# Mutating an antibody Fv against dodecin

The target was the bacterial flavoprotein dodecin.

Target sequence: MSHHTYKIIELVGSSPIGTDDAIKSAIAKASLTVKHLEWFEVVETRGHIVDGAVAHFQVTLKVGFRIED

Starting Fv, with VH and VL each numbered sequentially: VH: EVQLVQSGAEVKKPGSSVKVSCKASGGIFGNYAFSWVRQAPGQGLEWMGAIMVAFDILNYAQKFQGRVTITADESTSTAYMELSSLRSEDTAVYYCARSRLGGNALEYWGQGTLVTVSS VL: NFMLTQPHSVSESPGKTVTISCTRSSGSIGDYYVQWYQQRPGSAPTTVIYEDDKRPSGVPDRFSGSIDSSSNSASLTISGLKTEDEADYYCQSMDSVEGARVFGGGTKLTVL

Co-folded model of the target and the binder:
């Protein structure tokens, strides 16, 4: 079994469409500049309300990635 | 089969704008990102910017910020790049290229569009 | 805000091996994936290596990519050179800011 060490980064995704979109877009953006993204954990979901409607969703997530040896 | 077909060559005057189209086939258009890369005659490749279609997320190279506009139309499966305030040094072949959302590789390339800027 | 420096040209005989270097001026080469593209005259580029050392389907195994952290560089190695390998080769990596793609200056490979 290989021993791997991981780092965790915290991201906030924002989307006018939904929480899934906020998560997916945040991960896609991070993967351009961070190798070996492997998992995420939602820390919290919140949103901005305007005129009685949700204007956008905001998701705070922790993303784990493997450090290369 | 994946194909990226670009609009035809253009001759432009300094100070004008050009808008190049890139029609994509193969796969679901929204599941991809599209980059624009240019190559001046006898020179190397230069990345200009990209759009992640599903997310409507734009990245522009700092050099082109303010002059380039990248858009996508899902209904026609077409990406566009518009470069304004053209100068003679903007004479180049402009390529579109497709990648996965979050992917690093430019996996498929269009045939290129020659834009010539001359007075 | 970084550069990828490649030799302007390299040449080698058919059947031999050539290595094209790609040196990153700032930041660690190993922190971002490196791609390699081949461009023949009059044609669009095609990918020969992605994610440092992976080959797309259809690219022969005589093409390989590697990373050298000590020299802060990536390398494209082509063994068993063929005349059809004569092309321009570009490395590409990512800027840490905004995820911008940056190309090396390109290397003309001549197969004599």
């Amino acid at each position: 079994m290989s021993h791997h060490t991981y780092k965790i980064i915290e991201l906030v995704g924002s989307s006018p469409i939904g929480t899934d979109d906020a998560i997916k877009s945040a991960i896609a953006k991070a993967s351009l500049t961070v190798k070996h993204l492997e998992w995420f954990e939602v820390v919290e979901t919140r949103g901005h309300i305007v005129d009685g409607a949700v204007a956008h969703f905001q998701v705070t997530l922790k993303v784990g990635f493997r450090i290369e040896d | 089969e994946v194909q990226l077909v670009q609009s035809g060559a253009e001759v432009k005057k300094p100070g004008s704008s050009v808008k190049v189209s890139c029609k994509a086939s193969g796969g679901i258009f929204g599941n991809y990102a599209f980059s624009w890369v240019r190559q001046a005659p006898g020179q190397g490749l230069e990345w200009m910017g990209a759009i992640m279609v599903a997310f409507d997320i734009l990245n522009y190279a700092q050099k082109f910020q303010g002059r380039v506009t990248i858009t996508a139309d899902e209904s026609t499966s077409t990406a566009y790049m518009e470069l304004s305030s053209l100068r003679s040094e903007d004479t180049a072949v402009y390529y579109c290229a497709r990648s996965r959302l979050g992917g690093n590789a430019l996996e498929y390339w269009g045939q290129g569009t020659l834009v010539t800027v001359s007075s | 805000n970084f550069m990828l420096t490649q030799p302007h040209s390299v040449s080698e005989s058919p059947g031999k091996t050539v290595t094209i270097s790609c040196t990153r001026s700032s930041g660690s080469i190993g922190d971002y994936y490196v791609q390699w593209y081949q461009q023949r005259p009059g044609s669009a580029p095609t990918t020969v290596i992605y994610e440092d050392d992976k080959r797309p389907s259809g690219v022969p195994d005589r093409f390989s990519g590697s990373i050298d952290s000590s020299s802060n560089s990536a390398s494209l190695t082509i063994s068993g050179l063929k005349t059809e390998d004569e092309a321009d080769y570009y490395c590409q990596s990512m800027d840490s800011v905004e995820g911008a793609r940056v190309f090396g200056g390109g290397t003309k490979l001549t197969v004599l």

All structures and binding effects here were computed rather than measured, and they may be mistaken.

## 1. VH G30→I and VH V53→P

This mutant was predicted to bind far more weakly than the start, which remained the working design. Neither original residue touched the target steadily, so lost contacts do not explain the result, and the mutant could not be placed reliably. Removing a glycine and adding a proline both restrict the backbone, which may have distorted CDR-H1 or CDR-H2.

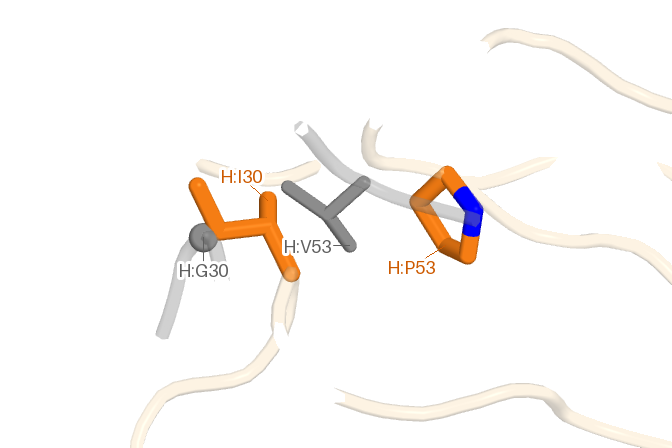
VH G30→I and VH V53→P, with old side chains gray and new ones orange; target residues, blue in other close-ups, are too distant to appear. In every panel, a dashed line is a polar contact in that particular model; the text goes by what most predictions agree on, which may be fewer bonds.

## 2. VH F55→T and VL Y32→K

The pair came out behind in the prediction and was dropped. VH F55 in CDR-H2 had lain against the target's helical residues D21, K24, S25 and A28, and VL Y32 in CDR-L1 against target T33. The mutant's position was uncertain, but losing either ring could have cost useful packing.

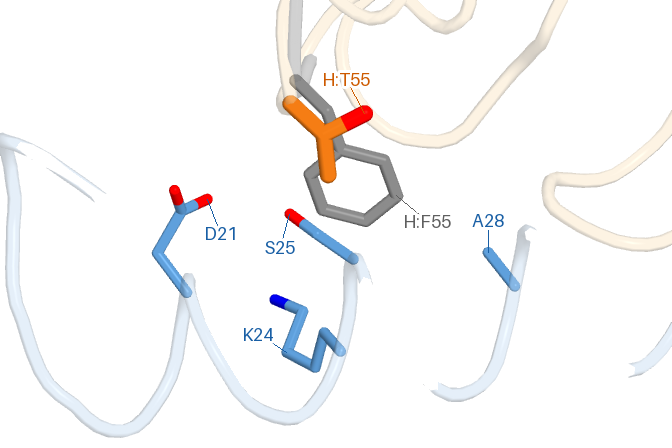
VH F55→T beside target D21, K24, S25 and A28.

## 3. VL Y32→V

This mutation was predicted to strengthen binding and entered the working design. Valine rested against target T33 just as tyrosine had, so the contacts alone do not account for the gain. A compact, branched side chain may simply fit better beside that threonine.

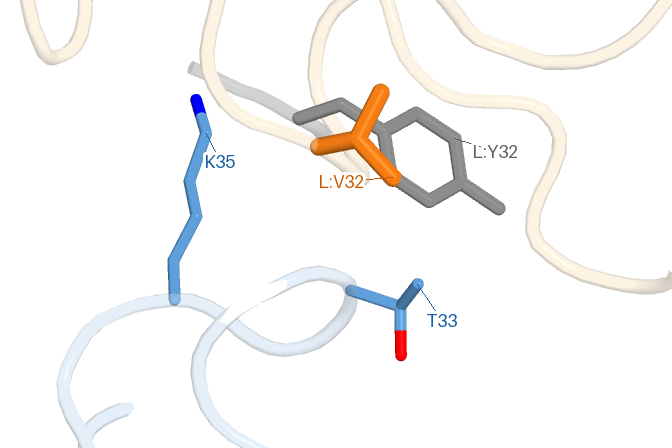
VL Y32→V with target T33 and K35.

## 4. VL D52→Y and VL M94→L

Predicted binding fell sharply, and neither mutation was kept. VL D52 in CDR-L2 had formed a salt bridge with target K35, while VL M94 in CDR-L3 had leaned on target L32. No dependable arrangement emerged for the mutant. Tyrosine cannot supply the bridge's negative charge, although either change could have caused the loss.

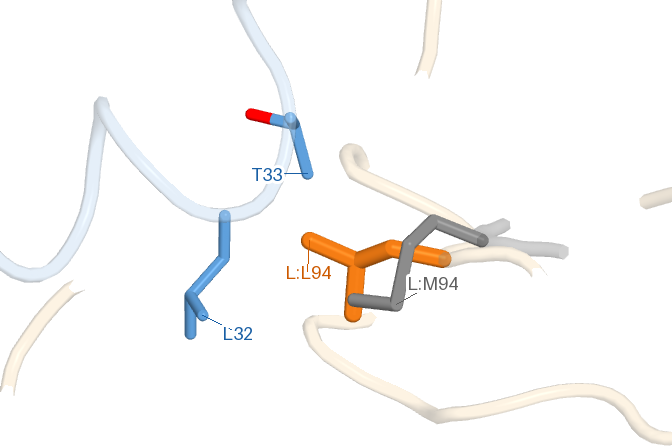
VL M94→L, overlaid on the working design's pose, with target L32 and T33.

## 5. VH G102→L and VL D52→Y

The prediction put this mutant far behind the working design. VH G102 in CDR-H3 had grazed target A28, S31 and L32, where there may be little room for leucine. The tyrosine again removed the charge facing target K35. The complex was poorly defined, and the two effects could not be separated.

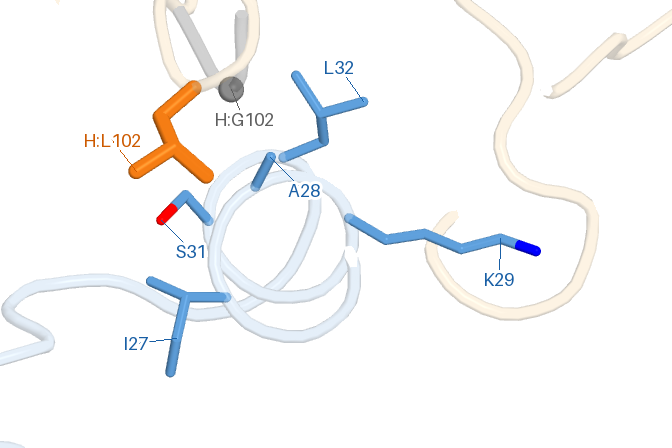
VH G102→L, overlaid on the working design's pose, with target I27, A28, K29, S31 and L32.

## 6. VH N104→D and VL S96→K

These mutations were predicted to weaken binding greatly. VH N104 in CDR-H3 had hydrogen-bonded to the backbone of target S31, and VL S96 in CDR-L3 had sat against target T33. Aspartate lacks asparagine's hydrogen-bond donor, and lysine may be too long for the serine's space. Without a trustworthy model of the mutant, both explanations remained conjecture.

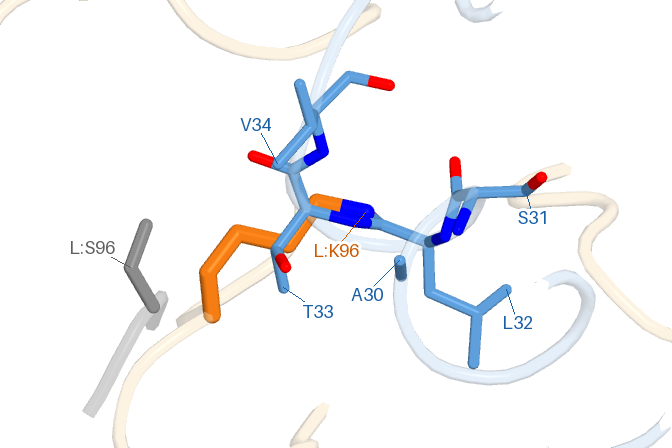
VL S96→K, overlaid on the working design's pose, with target A30, S31, L32, T33 and V34.

## 7. VL V32→H and VL M94→Y

This combination came out far behind in the prediction, so VL V32 and M94 stayed. They had met target T33 and L32, respectively. Rigid, partly polar rings may fit poorly at one or both sites, though the mutant's placement was too uncertain to tell.

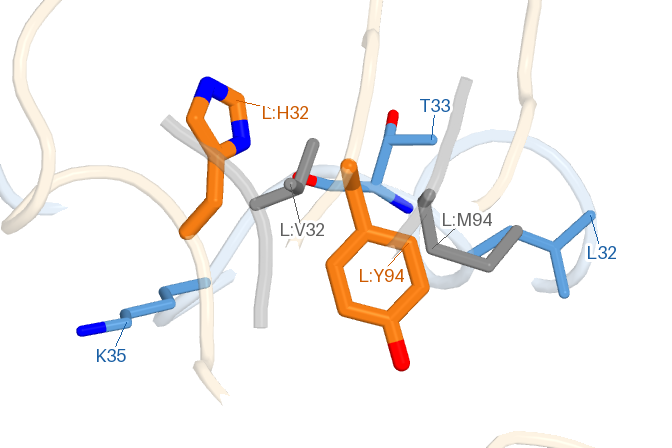
VL V32→H and VL M94→Y near target L32, T33 and K35.

## 8. VH N104→D and VL G30→S

Much weaker binding was predicted, and the pair was discarded. VL G30 in CDR-L1 had hydrogen-bonded through its backbone to target K35. Serine has the same backbone groups but cannot adopt every conformation open to glycine. The aspartate also put the bond to target S31 at risk. No reliable structure showed whether either bond survived.

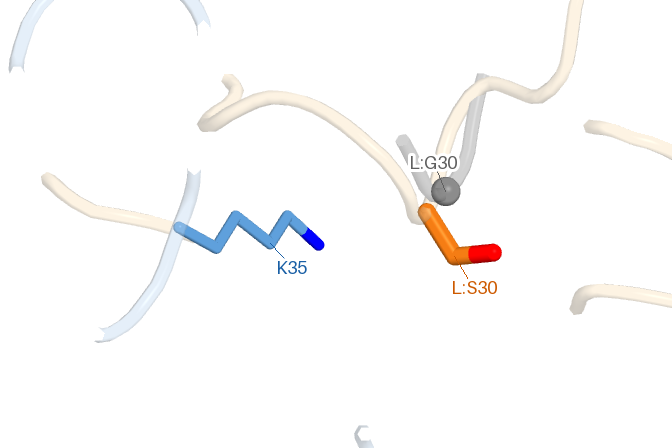
VL G30→S, overlaid on the working design's pose, with target K35.

## 9. VL Y33→F and VL D52→E

The mutant came out behind in the prediction and was set aside. VL Y33 in CDR-L1 had lain along target K35 and hydrogen-bonded to the backbone of target H36. Phenylalanine touched both loop residues but lost the bond. VL E52 kept the salt bridge and also packed against target K35, while staying near the like-charged target E68.

Elsewhere, VH L101 gained contact with target A28, and VH G103 made a backbone-to-backbone hydrogen bond with target S31. These additions apparently did not offset the cost of the missing hydroxyl, the longer acid or both.

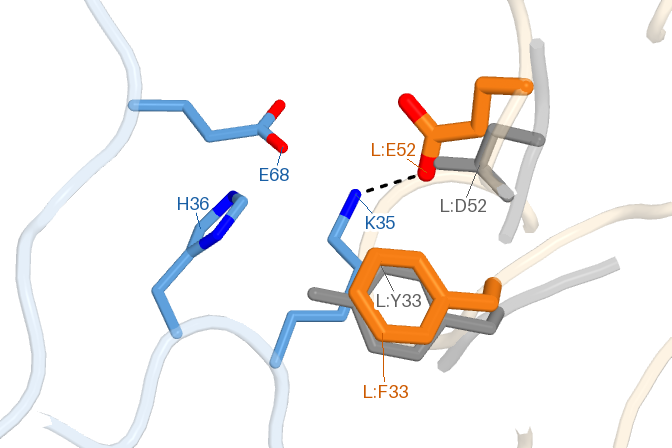
VL Y33→F and VL D52→E with target K35, H36 and E68.

## 10. VH G102→Q and VL D31→S

This pair was predicted to weaken binding severely. The original contacts had been light: VH G102 brushed target A28, S31 and L32, and VL D31 in CDR-L1 brushed target T33 and K35. The mutant found no convincing position. Together with the leucine mutant, this suggested little space at VH 102, although neither substitution was tested alone.

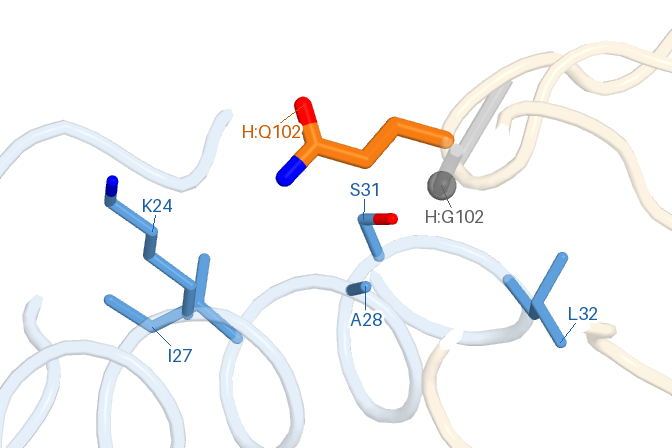
VH G102→Q among target K24, I27, A28, S31 and L32.

## 11. VH N104→T and VL G99→E

This mutant came out ahead in the prediction, and both mutations joined the working design. VH T104 exchanged the hydrogen bond to target S31 for packing against target L32, which suits threonine's methyl group, while VL M94 largely lost contact with that leucine. In CDR-L3, VL G99 had had no steady partner, whereas glutamate formed a salt bridge with target K29. Either new interaction could have supplied the gain.

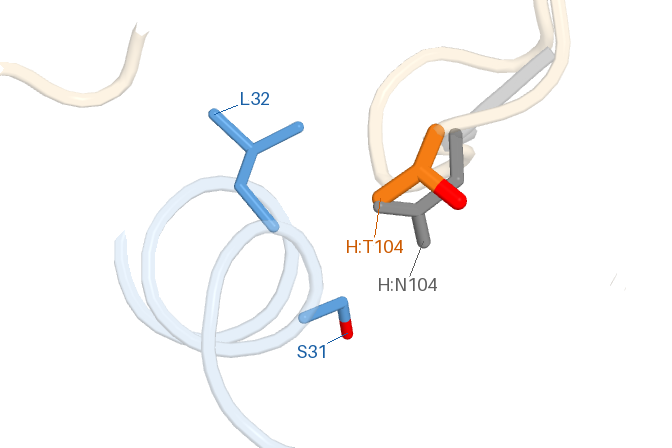
VH N104→T beside target S31 and L32.

## 12. VH F55→T and VL V32→N

A large loss of binding was predicted, leaving the working design unchanged. VH F55 had covered target K24, S25 and A28, but threonine reached only S25. At VL 32, asparagine replaced packing on target T33 with a hydrogen bond to its backbone. VL M94 regained target L32, while VH I57 lost target K29. Reduced nonpolar coverage of the helix was a plausible cause.

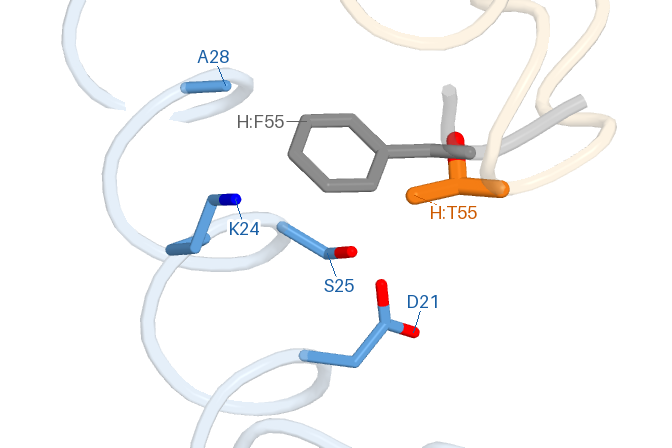
VH F55→T with target D21, K24, S25 and A28.

## 13. VH M52→V

On its own, this mutation fell far behind in the prediction. The methionine, in CDR-H2, had spanned target A28 and L32, and with valine there the Fv could not be positioned with confidence. The shorter, branched side chain probably lacked the reach to cover this nonpolar patch.

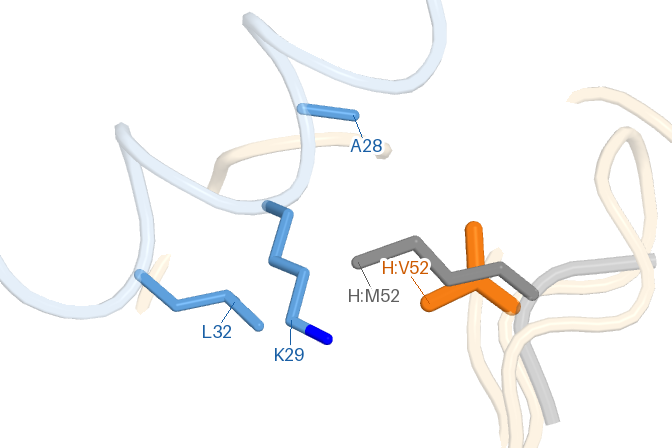
VH M52→V near target A28, K29 and L32.

## 14. VL M94→L

Leucine here was predicted to weaken binding greatly, so methionine stayed. VL M94 had only skimmed target L32, whereas leucine pressed against both L32 and T33. However, VH I57 lost target K29, and VL Y33 lost its hydrogen bonds to the backbone and side chain of target H36. Closer local packing may have shifted the Fv at the expense of contacts elsewhere.

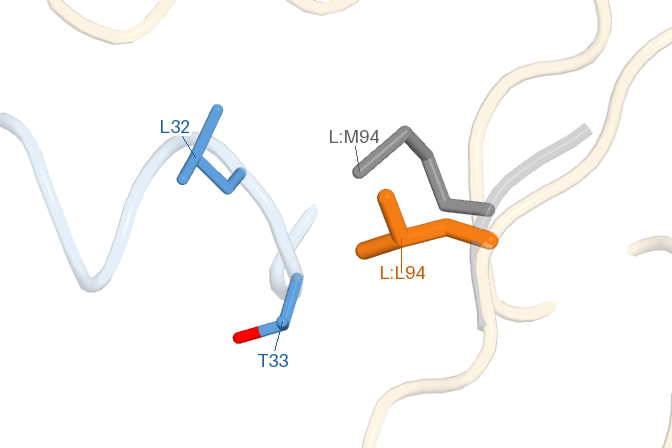
VL M94→L beside target L32 and T33.

## 15. VH G30→K and VL Y33→W

Together these were predicted to strengthen binding, and both were kept. Tryptophan retained the packing against target K35 and H36 but gave up tyrosine's hydrogen bonds to H36. VL E99 added packing against target K29 as VH I57 lost it. The broader ring may cover the target loop better. VH K30, like the glycine, made no steady contact, but an indirect contribution could not be excluded.

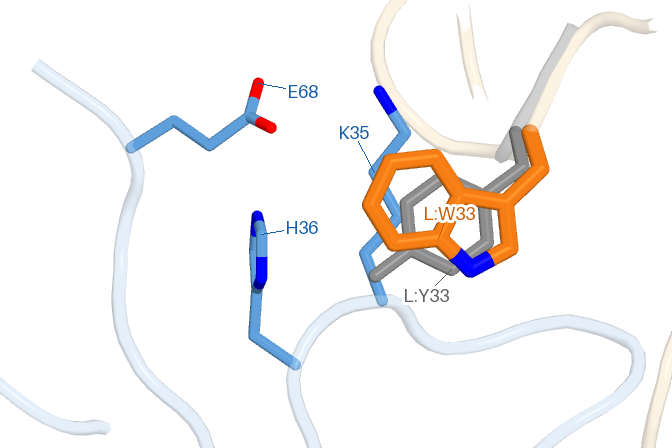
VL Y33→W with target K35, H36 and E68.

## What dodecin wants from a binder

The best design carried VH G30→K and N104→T with VL Y32→V, Y33→W and G99→E. It came out far ahead of the start in the prediction, with a confidently modelled interface.

Final sequence: VH: EVQLVQSGAEVKKPGSSVKVSCKASGGIFKNYAFSWVRQAPGQGLEWMGAIMVAFDILNYAQKFQGRVTITADESTSTAYMELSSLRSEDTAVYYCARSRLGGTALEYWGQGTLVTVSS VL: NFMLTQPHSVSESPGKTVTISCTRSSGSIGDVWVQWYQQRPGSAPTTVIYEDDKRPSGVPDRFSGSIDSSSNSASLTISGLKTEDEADYYCQSMDSVEEARVFGGGTKLTVL

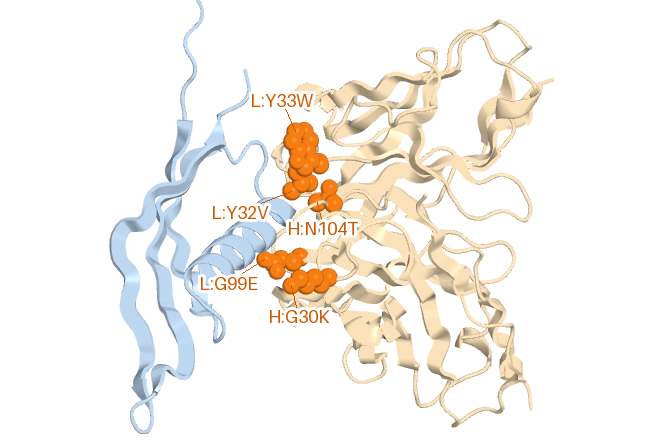
The whole final complex, with the target pale blue, the Fv pale orange and side chains that differ from the start as orange spheres.

Along the target's helix, the predictions favored well-fitted, largely nonpolar packing: an aromatic ring at VH 55 over target D21, K24, S25 and A28, and a long, flexible methionine at VH 52 across target A28 and L32. Compact side chains suited the neighboring surface, with VH T104 on target L32 and VL V32 and S96 on target T33.

They also favored acidic partners for the target's lysines, VL E99 for K29 and VL D52 for K35. A broad ring at VL 33 covered target K35 and H36, alongside the backbone hydrogen bond from VL G30 to that lysine.

The clearest changes to avoid, each tested alone, were valine at VH 52 and leucine at VL 94. Paired mutants also argued, less decisively, against shrinking VH F55, enlarging VH G102, placing aspartate at VH 104 or removing the charge at VL 52. Extra contacts did not by themselves mean stronger predicted binding, so each mutation is best judged across the whole interface.